Designing a minibinder against an N-acetyltransferase

The target is an N-acetyltransferase from Streptosporangiales, possibly a single domain of the full protein. Its site comprises an exposed strand edge, a neighboring helix, nearby loops and the N-terminus.

Target sequence: MRASDASQVLAIYQAGLDTGQASFETIAPSWEAFTAARLPHLRYVAADTGTGQVAGWVAASQVSARPVYAGVVEHSIYVHPGCQAHGIGRALLSAFIAAGEDAGVWTIQSGVFPENAASLALHQALGFRVVGTRERLGRHHGVWRDVLLIERRSDVTGA

Starting binder, 94 residues: SKDDELLAEFIALLYKFVGEYMEFMLQLAERDFDAMSVEELEREIERYKRFMLRQREKAEAPGVSEEDREIALATGESVLEDYENALEAWRRKQ

The predicted pose of the binder on its target:
Amino acid sequence: MRASDASQVLAIYQAGLDTGQASFETIAPSWEAFTAARLPHLRYVAADTGTGQVAGWVAASQVSARPVYAGVVEHSIYVHPGCQAHGIGRALLSAFIAAGEDAGVWTIQSGVFPENAASLALHQALGFRVVGTRERLGRHHGVWRDVLLIERRSDVTGA
Amino acid sequence: SKDDELLAEFIALLYKFVGEYMEFMLQLAERDFDAMSVEELEREIERYKRFMLRQREKAEAPGVSEEDREIALATGESVLEDYENALEAWRRKQ
Repeated sequence: MRASDASQVLAIYQAGLDTGQASFETIAPSWEAFTAARLPHLRYVAADTGTGQVAGWVAASQVSARPVYAGVVEHSIYVHPGCQAHGIGRALLSAFIAAGEDAGVWTIQSGVFPENAASLALHQALGFRVVGTRERLGRHHGVWRDVLLIERRSDVTGA
Repeated sequence: SKDDELLAEFIALLYKFVGEYMEFMLQLAERDFDAMSVEELEREIERYKRFMLRQREKAEAPGVSEEDREIALATGESVLEDYENALEAWRRKQ
């Protein structure tokens, strides 16, 4: 993910938020806020080989500043609406897991709306488990939403 | 070394794969290798070598699906430019 990808990354982010199924957030951040909050070594884009057009992205944040949790991250993954059927999500998530393990990440966490069946299926296929349901955790467009806490523990890093 | 030979073969495979078979490529954030010390560069070069060799092992694993093989190749390719840029920065400091 490069600075030149900024507009496409944020457009894909906004398109995901506009579905109402991706996050409690409703407006994508500025590029400055996006990059300030996310680990530079764990920011992937998938780009079309012929055009260079961004098809999706994955990025992560440190869950805690405490050193005992240094290998724990929270991730977000977004795929361009026109690219959903091309295996982009699986490729991005697989590469992110591998890069994370290389960088010392032993646990990846995320919150997923139960209604986002496609995201849940993708993550479970790559070894994420549902840790639990956080009931009515927040309001989104005036509606209380449950959040599934999902997590993948590496069997390589921190084993 | 044996690892250097395996890496050279894998890099040749990655260039062929990108040119003929990849619909999309995976790209990481840009890094400033010229700002790194020689010691930092040597550590990063070794990390990139090991990362690519792990992706080679996944791509060559018995019973690997074609989809998972292609993902391992794309994942290995995702650090290839950074590996080459780190090597070039290292050479400039010699």

The binder's strand pairs with the target's at V45 and A47, while its second and third helices meet the target helix from R90 to D102. All structures and effects described here come from computation, and none has been checked in the laboratory. Each mutant is compared with the parent sequence, the best design up to that point. Mutations and residues are the binder's unless assigned to the target.

Problem: What do F24V and M25Y do in the strand?

Solution: Predicted binding is greatly reduced. F24 rests against target I88 and A91, whereas V24 meets target A46. The backbone partner of position 25 switches from target A47 to V45, suggesting that the strand slips out of register.

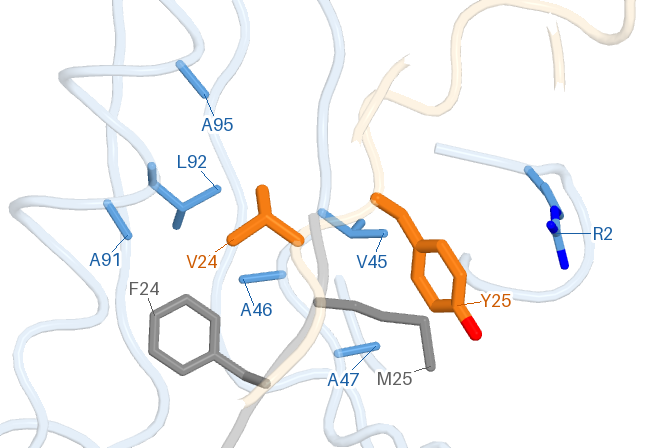
F24V and M25Y near target V45, A46 and A47, with the parent overlaid on the new pose; old side chains are gray, new ones orange and target residues blue. Dashes in these pictures mark polar contacts in a single prediction; the text goes by what most predictions agree on, which may be fewer bonds.

Problem: How do Q27R and L28A fare farther along the strand?

Solution: The mutant scores below the parent sequence. R27 gains a salt bridge to target D5 but sits near the like charge of target R2. A28 still touches target Y44, with a smaller side chain. Either repulsion or lighter packing could be responsible.

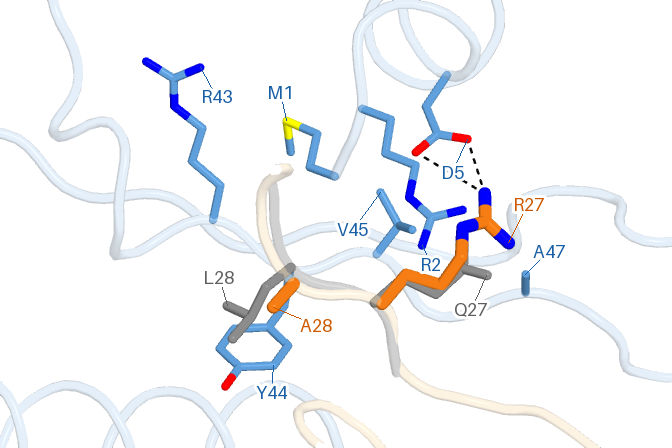
Q27R and L28A beside target R2, D5 and Y44.

Problem: What follows from E67R and E81D in the third helix?

Solution: The predicted effect is strongly negative, and no reliable complex emerges. In the parent sequence, E67 grazes target R90 and E81 forms a salt bridge with target R2. Arginine may repel the former partner, and the shorter aspartate may miss the latter.

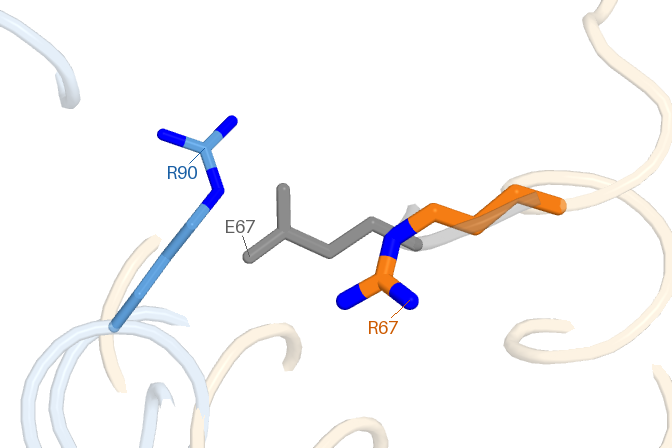
E67R near target R90, overlaid on the parent's pose.

Problem: What if loop mutation M22W accompanies strand mutation L26G?

Solution: The pair is predicted to be highly deleterious, leaving the binder's placement uncertain. M22 originally makes a backbone hydrogen bond to target T49, and L26 nestles among target Y44, A46 and L92. Glycine removes that hydrophobic side chain and may loosen the strand, though tryptophan could also contribute.

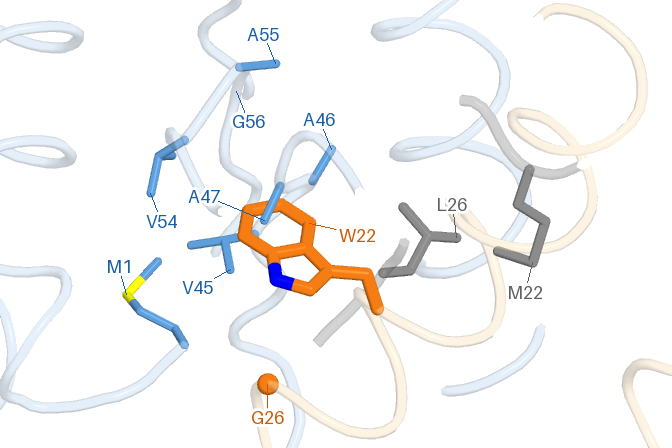
M22W and L26G on the parent's pose, near target V45, A46 and A47.

Problem: How does L26T behave alone?

Solution: It scores far below the parent sequence, with no dependable binding arrangement. Threonine generally suits strands, so the likely cost is placing a shorter, polar side chain among target Y44, A46 and L92.

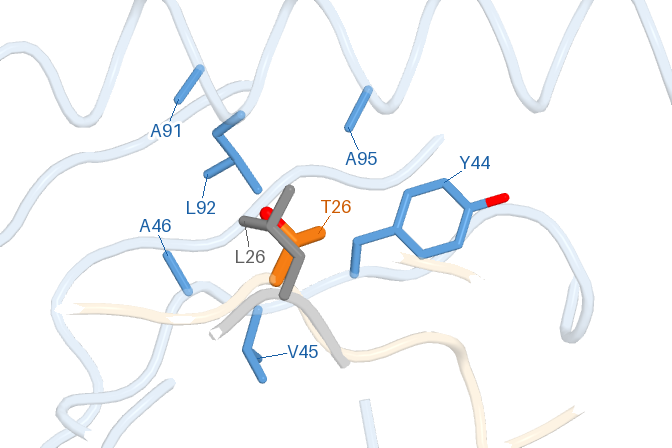
L26T with target Y44, A46 and L92.

Problem: What does L28P do at the strand's end?

Solution: Predicted binding is improved, and this mutant becomes the parent sequence. P28 keeps the backbone hydrogen bond with target M1 and the contact with target Y44, while Q27 gains packing against target V45. Proline's carbonyl can still accept a hydrogen bond, and its ring may hold the backbone in a suitable shape.

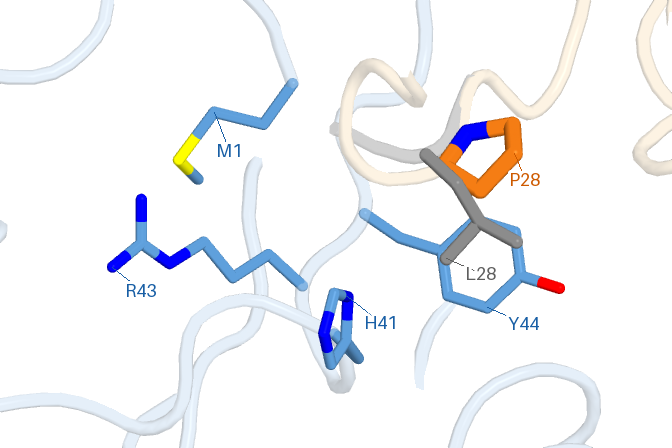
L28P beside target M1 and Y44.

Problem: What comes of E23D before the strand and T75I in the third helix?

Solution: The pair is predicted to be beneficial, and both are carried forward. D23 preserves the backbone bonding to target T49. I75 touches target S94 as well as A95, plausibly covering the helix better. Elsewhere, R47 gains a hydrogen bond to the backbone of target D102, and F51 leaves target A99. Neither mutation can be credited alone.

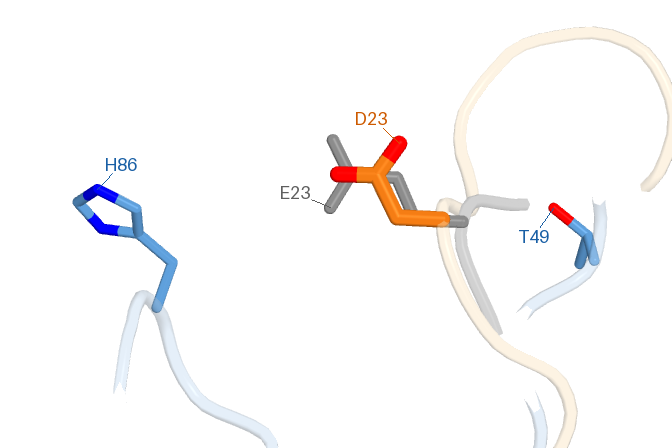
E23D near target T49 and H86.

Problem: How do D68R and I71V in the third helix compare with this parent?

Solution: Predicted binding is reduced. The salt bridge from D68 to target R90 gives way to neighboring positive charges. I71 lies against target R90 and A91, but the smaller valine only skims target A91 and S94. Both changes plausibly hurt.

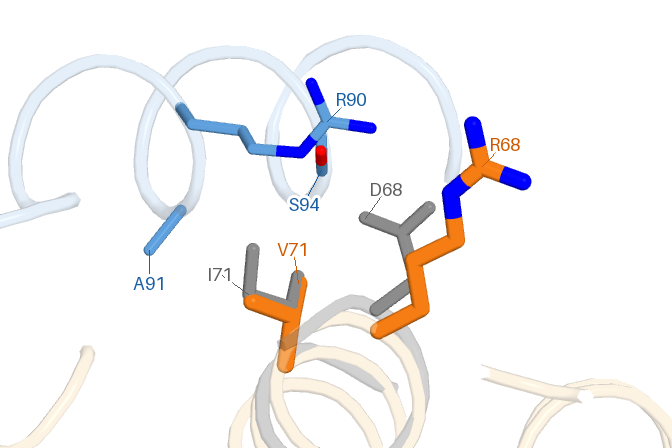
D68R and I71V facing target R90, A91 and S94.

Problem: What is the effect of L26F with I71M?

Solution: The predicted effect is strongly negative. F26 gains target A95 but loses target Y44, which also loses its hydrogen bond from S78. M71 keeps target A91 but not R90. The rigid phenyl ring may fit this hollow less well than leucine.

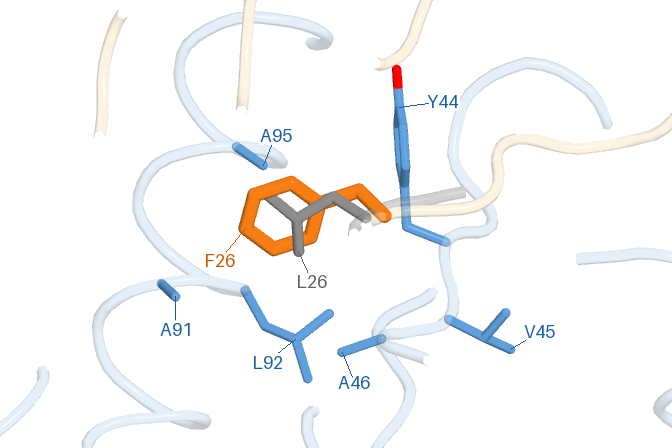
L26F among target Y44, A46, L92 and A95.

Problem: What do Q27M in the strand and R47F in the second helix produce?

Solution: This mutant scores well below the parent sequence. M27 retains glutamine's contacts, but F47 gives up both the salt bridge and the hydrogen bond to target D102, making the lost arginine the likelier cause.

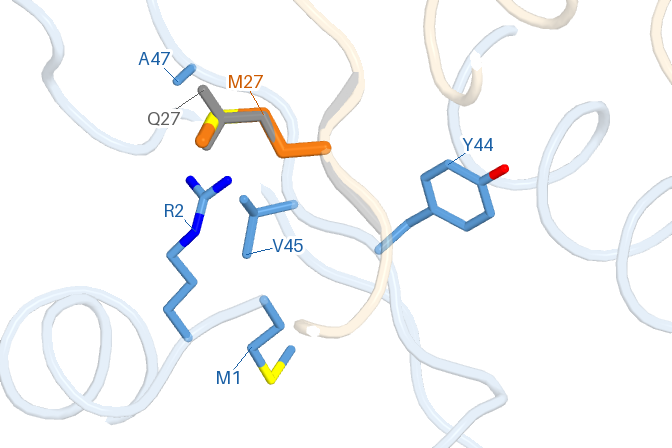
Q27M near target M1, R2 and V45.

Problem: What happens with P28A and E81Q?

Solution: Predicted binding falls sharply. A28 maintains the contacts with target M1 and Y44 but lacks proline's rigidity, and uncharged Q81 loses the salt bridge to target R2. Either may matter, as may the loss of A29's contact with target H41.

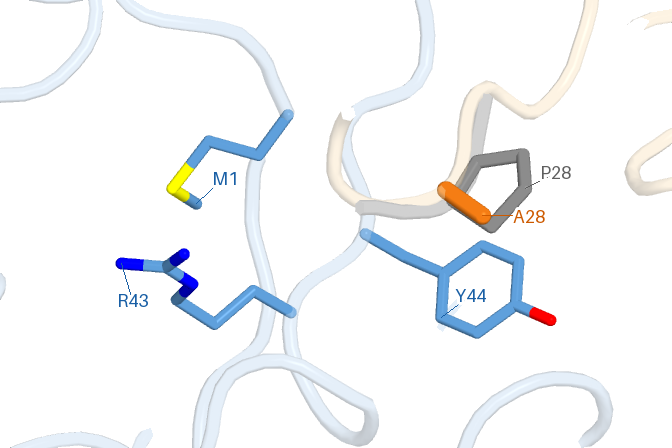
P28A beside target M1, R43 and Y44.

Problem: How does A29E fare in the loop after the strand?

Solution: It is predicted to be deleterious. Glutamate reaches target P40 as well as H41, but alanine's backbone hydrogen bond with target R43 disappears, along with S78's packing against target Y44. The added contact apparently does not repay these losses.

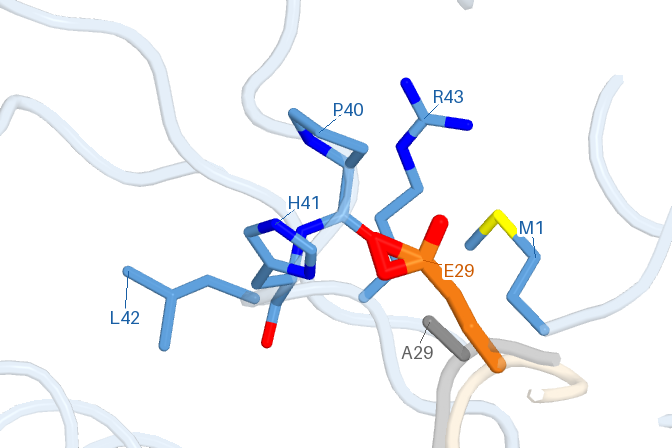
A29E near target P40, H41 and R43.

Problem: What results from L26W with D68E?

Solution: Predicted binding is much reduced. Tryptophan merely brushes target Y44 and V45, suggesting that it is too bulky for leucine's place. E68 keeps the negative charge yet loses the salt bridge to target R90.

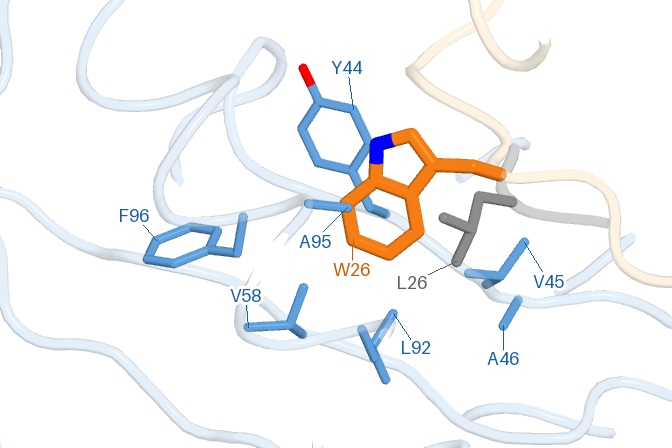
L26W with target Y44, V45 and L92.

Problem: What does F24L do by itself?

Solution: It is predicted to be highly deleterious. L24 keeps target I88 but trades target A91 for A46, and L26 loses its hold on target A91 and L92. Hydrophobicity alone seems insufficient here, and the aromatic ring may help seat the strand.

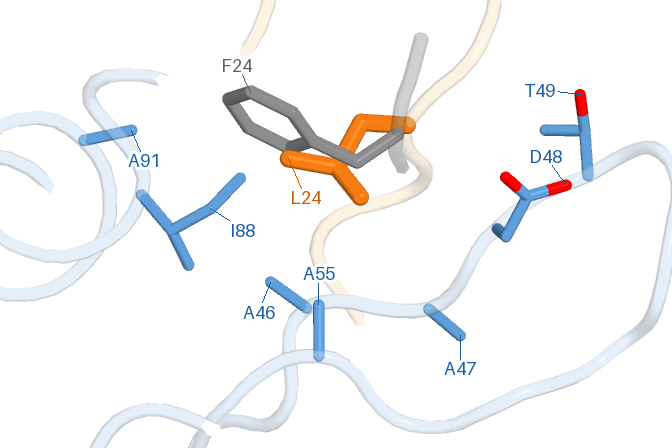
F24L near target A46, I88 and A91.

Problem: How do F24Y and A29P act together?

Solution: Predicted binding is essentially unchanged, and the parent sequence stays. Y24 holds target I88 and meets target A47 instead of A91. P29 adds target P40 but loses the backbone bond with target R43, while L26 and S78 leave target Y44. The contacts do not explain why these losses cost so little.

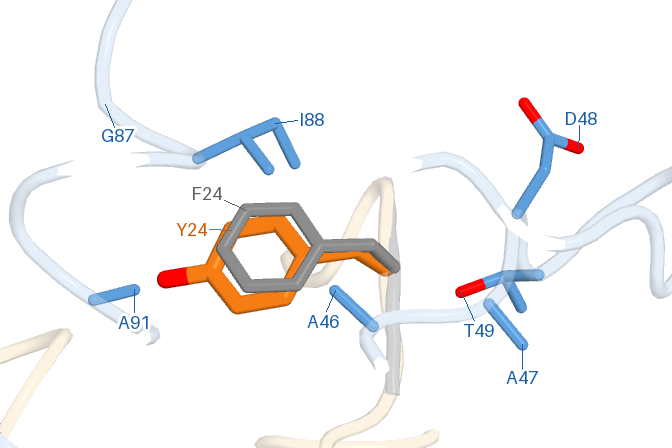
F24Y beside target A47, T49 and I88.

Problem: What about R31S in a loop and K58W in the second helix?

Solution: The mutant scores far lower and cannot be placed on the target with confidence. R31 and K58 only graze target H41 and A98, respectively, so their contacts do not account for so large an effect.

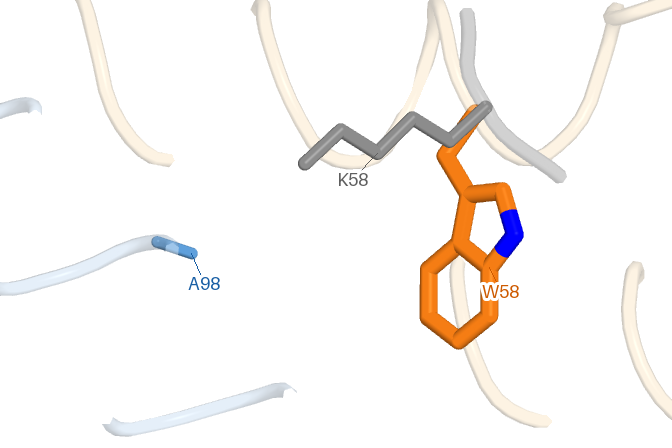
K58W near target A98, overlaid on the parent's pose.

Problem: What happens when L26F is paired with loop mutation E30D?

Solution: The predicted effect is large and negative. F26 again exchanges target Y44 for A95. The shorter D30 loses the backbone bond with target M1 and scarcely reaches target R2. Phenylalanine at position 26 is again suspect, although it never appears alone.

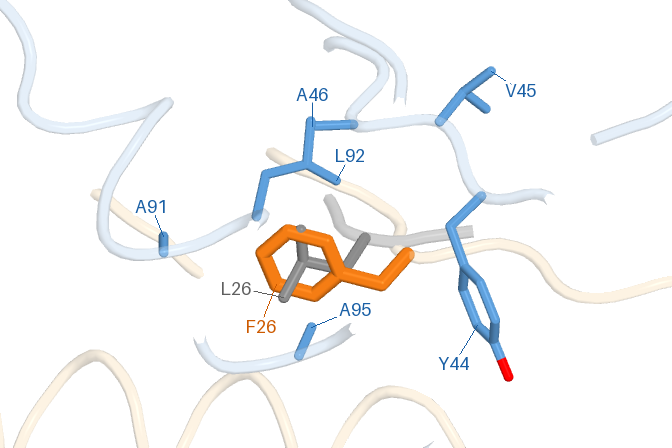
L26F with target Y44, A91, L92 and A95.

Problem: What do V18R in a loop and M25F in the strand bring?

Solution: The mutant scores above the parent sequence and replaces it. F25 keeps the backbone bond with target A47 and extends its packing from target T49 to A47 and D48, while Q27 gains contact with target R2. Position 18 makes no lasting target contact before or after. The broader packing is a plausible cause, but a contribution from V18R cannot be excluded.

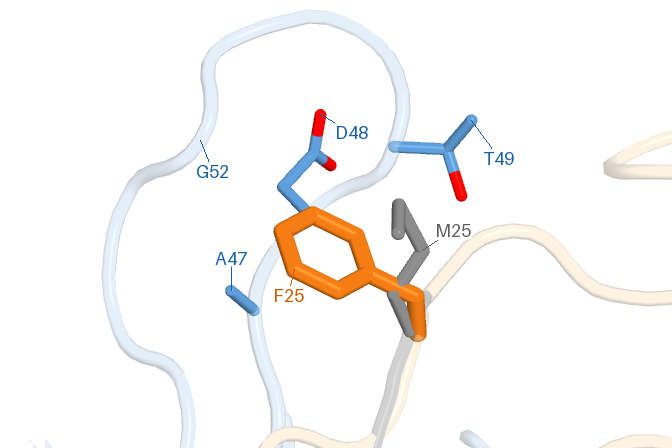
M25F against target A47, D48 and T49.

This last mutant is the best design overall, carrying V18R, E23D, M25F, L28P and T75I. Its predicted binding is far better than the starting binder's, and its interface is modelled with confidence.

Final sequence: SKDDELLAEFIALLYKFRGEYMDFFLQPAERDFDAMSVEELEREIERYKRFMLRQREKAEAPGVSEEDREIALAIGESVLEDYENALEAWRRKQ

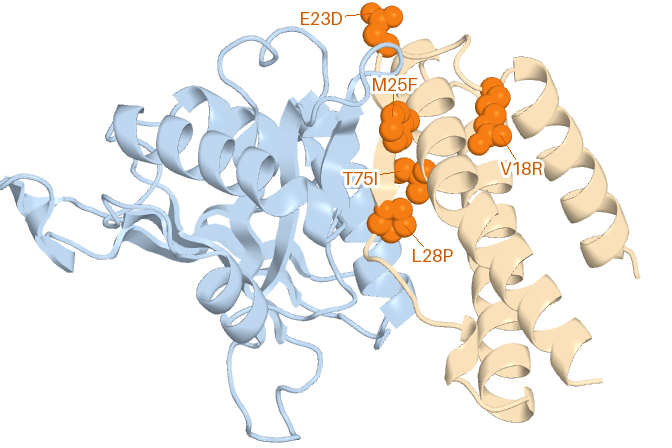
The final complex, with the target pale blue, the binder pale orange and side chains that differ from the start as orange spheres.

The predictions favor a binder whose residues 23 to 30 make backbone hydrogen bonds with target T49, A47, V45, R43 and M1. Along this stretch they favor an aromatic ring at 24 against target I88, leucine at 26 among target Y44, A46, A91 and L92, proline at 28, and alanine over glutamate at 29. Phenylalanine at 25 and isoleucine at 75 extend the hydrophobic contact, although each is supported only alongside another mutation.

Around this center, the predictions favor complementary charges: R47 with target D102, D68 with target R90, and E81 with target R2. They argue against removing or reversing those charges, altering the reach of the two acidic side chains, putting an aliphatic residue at 24, or making position 26 smaller, polar or aromatic.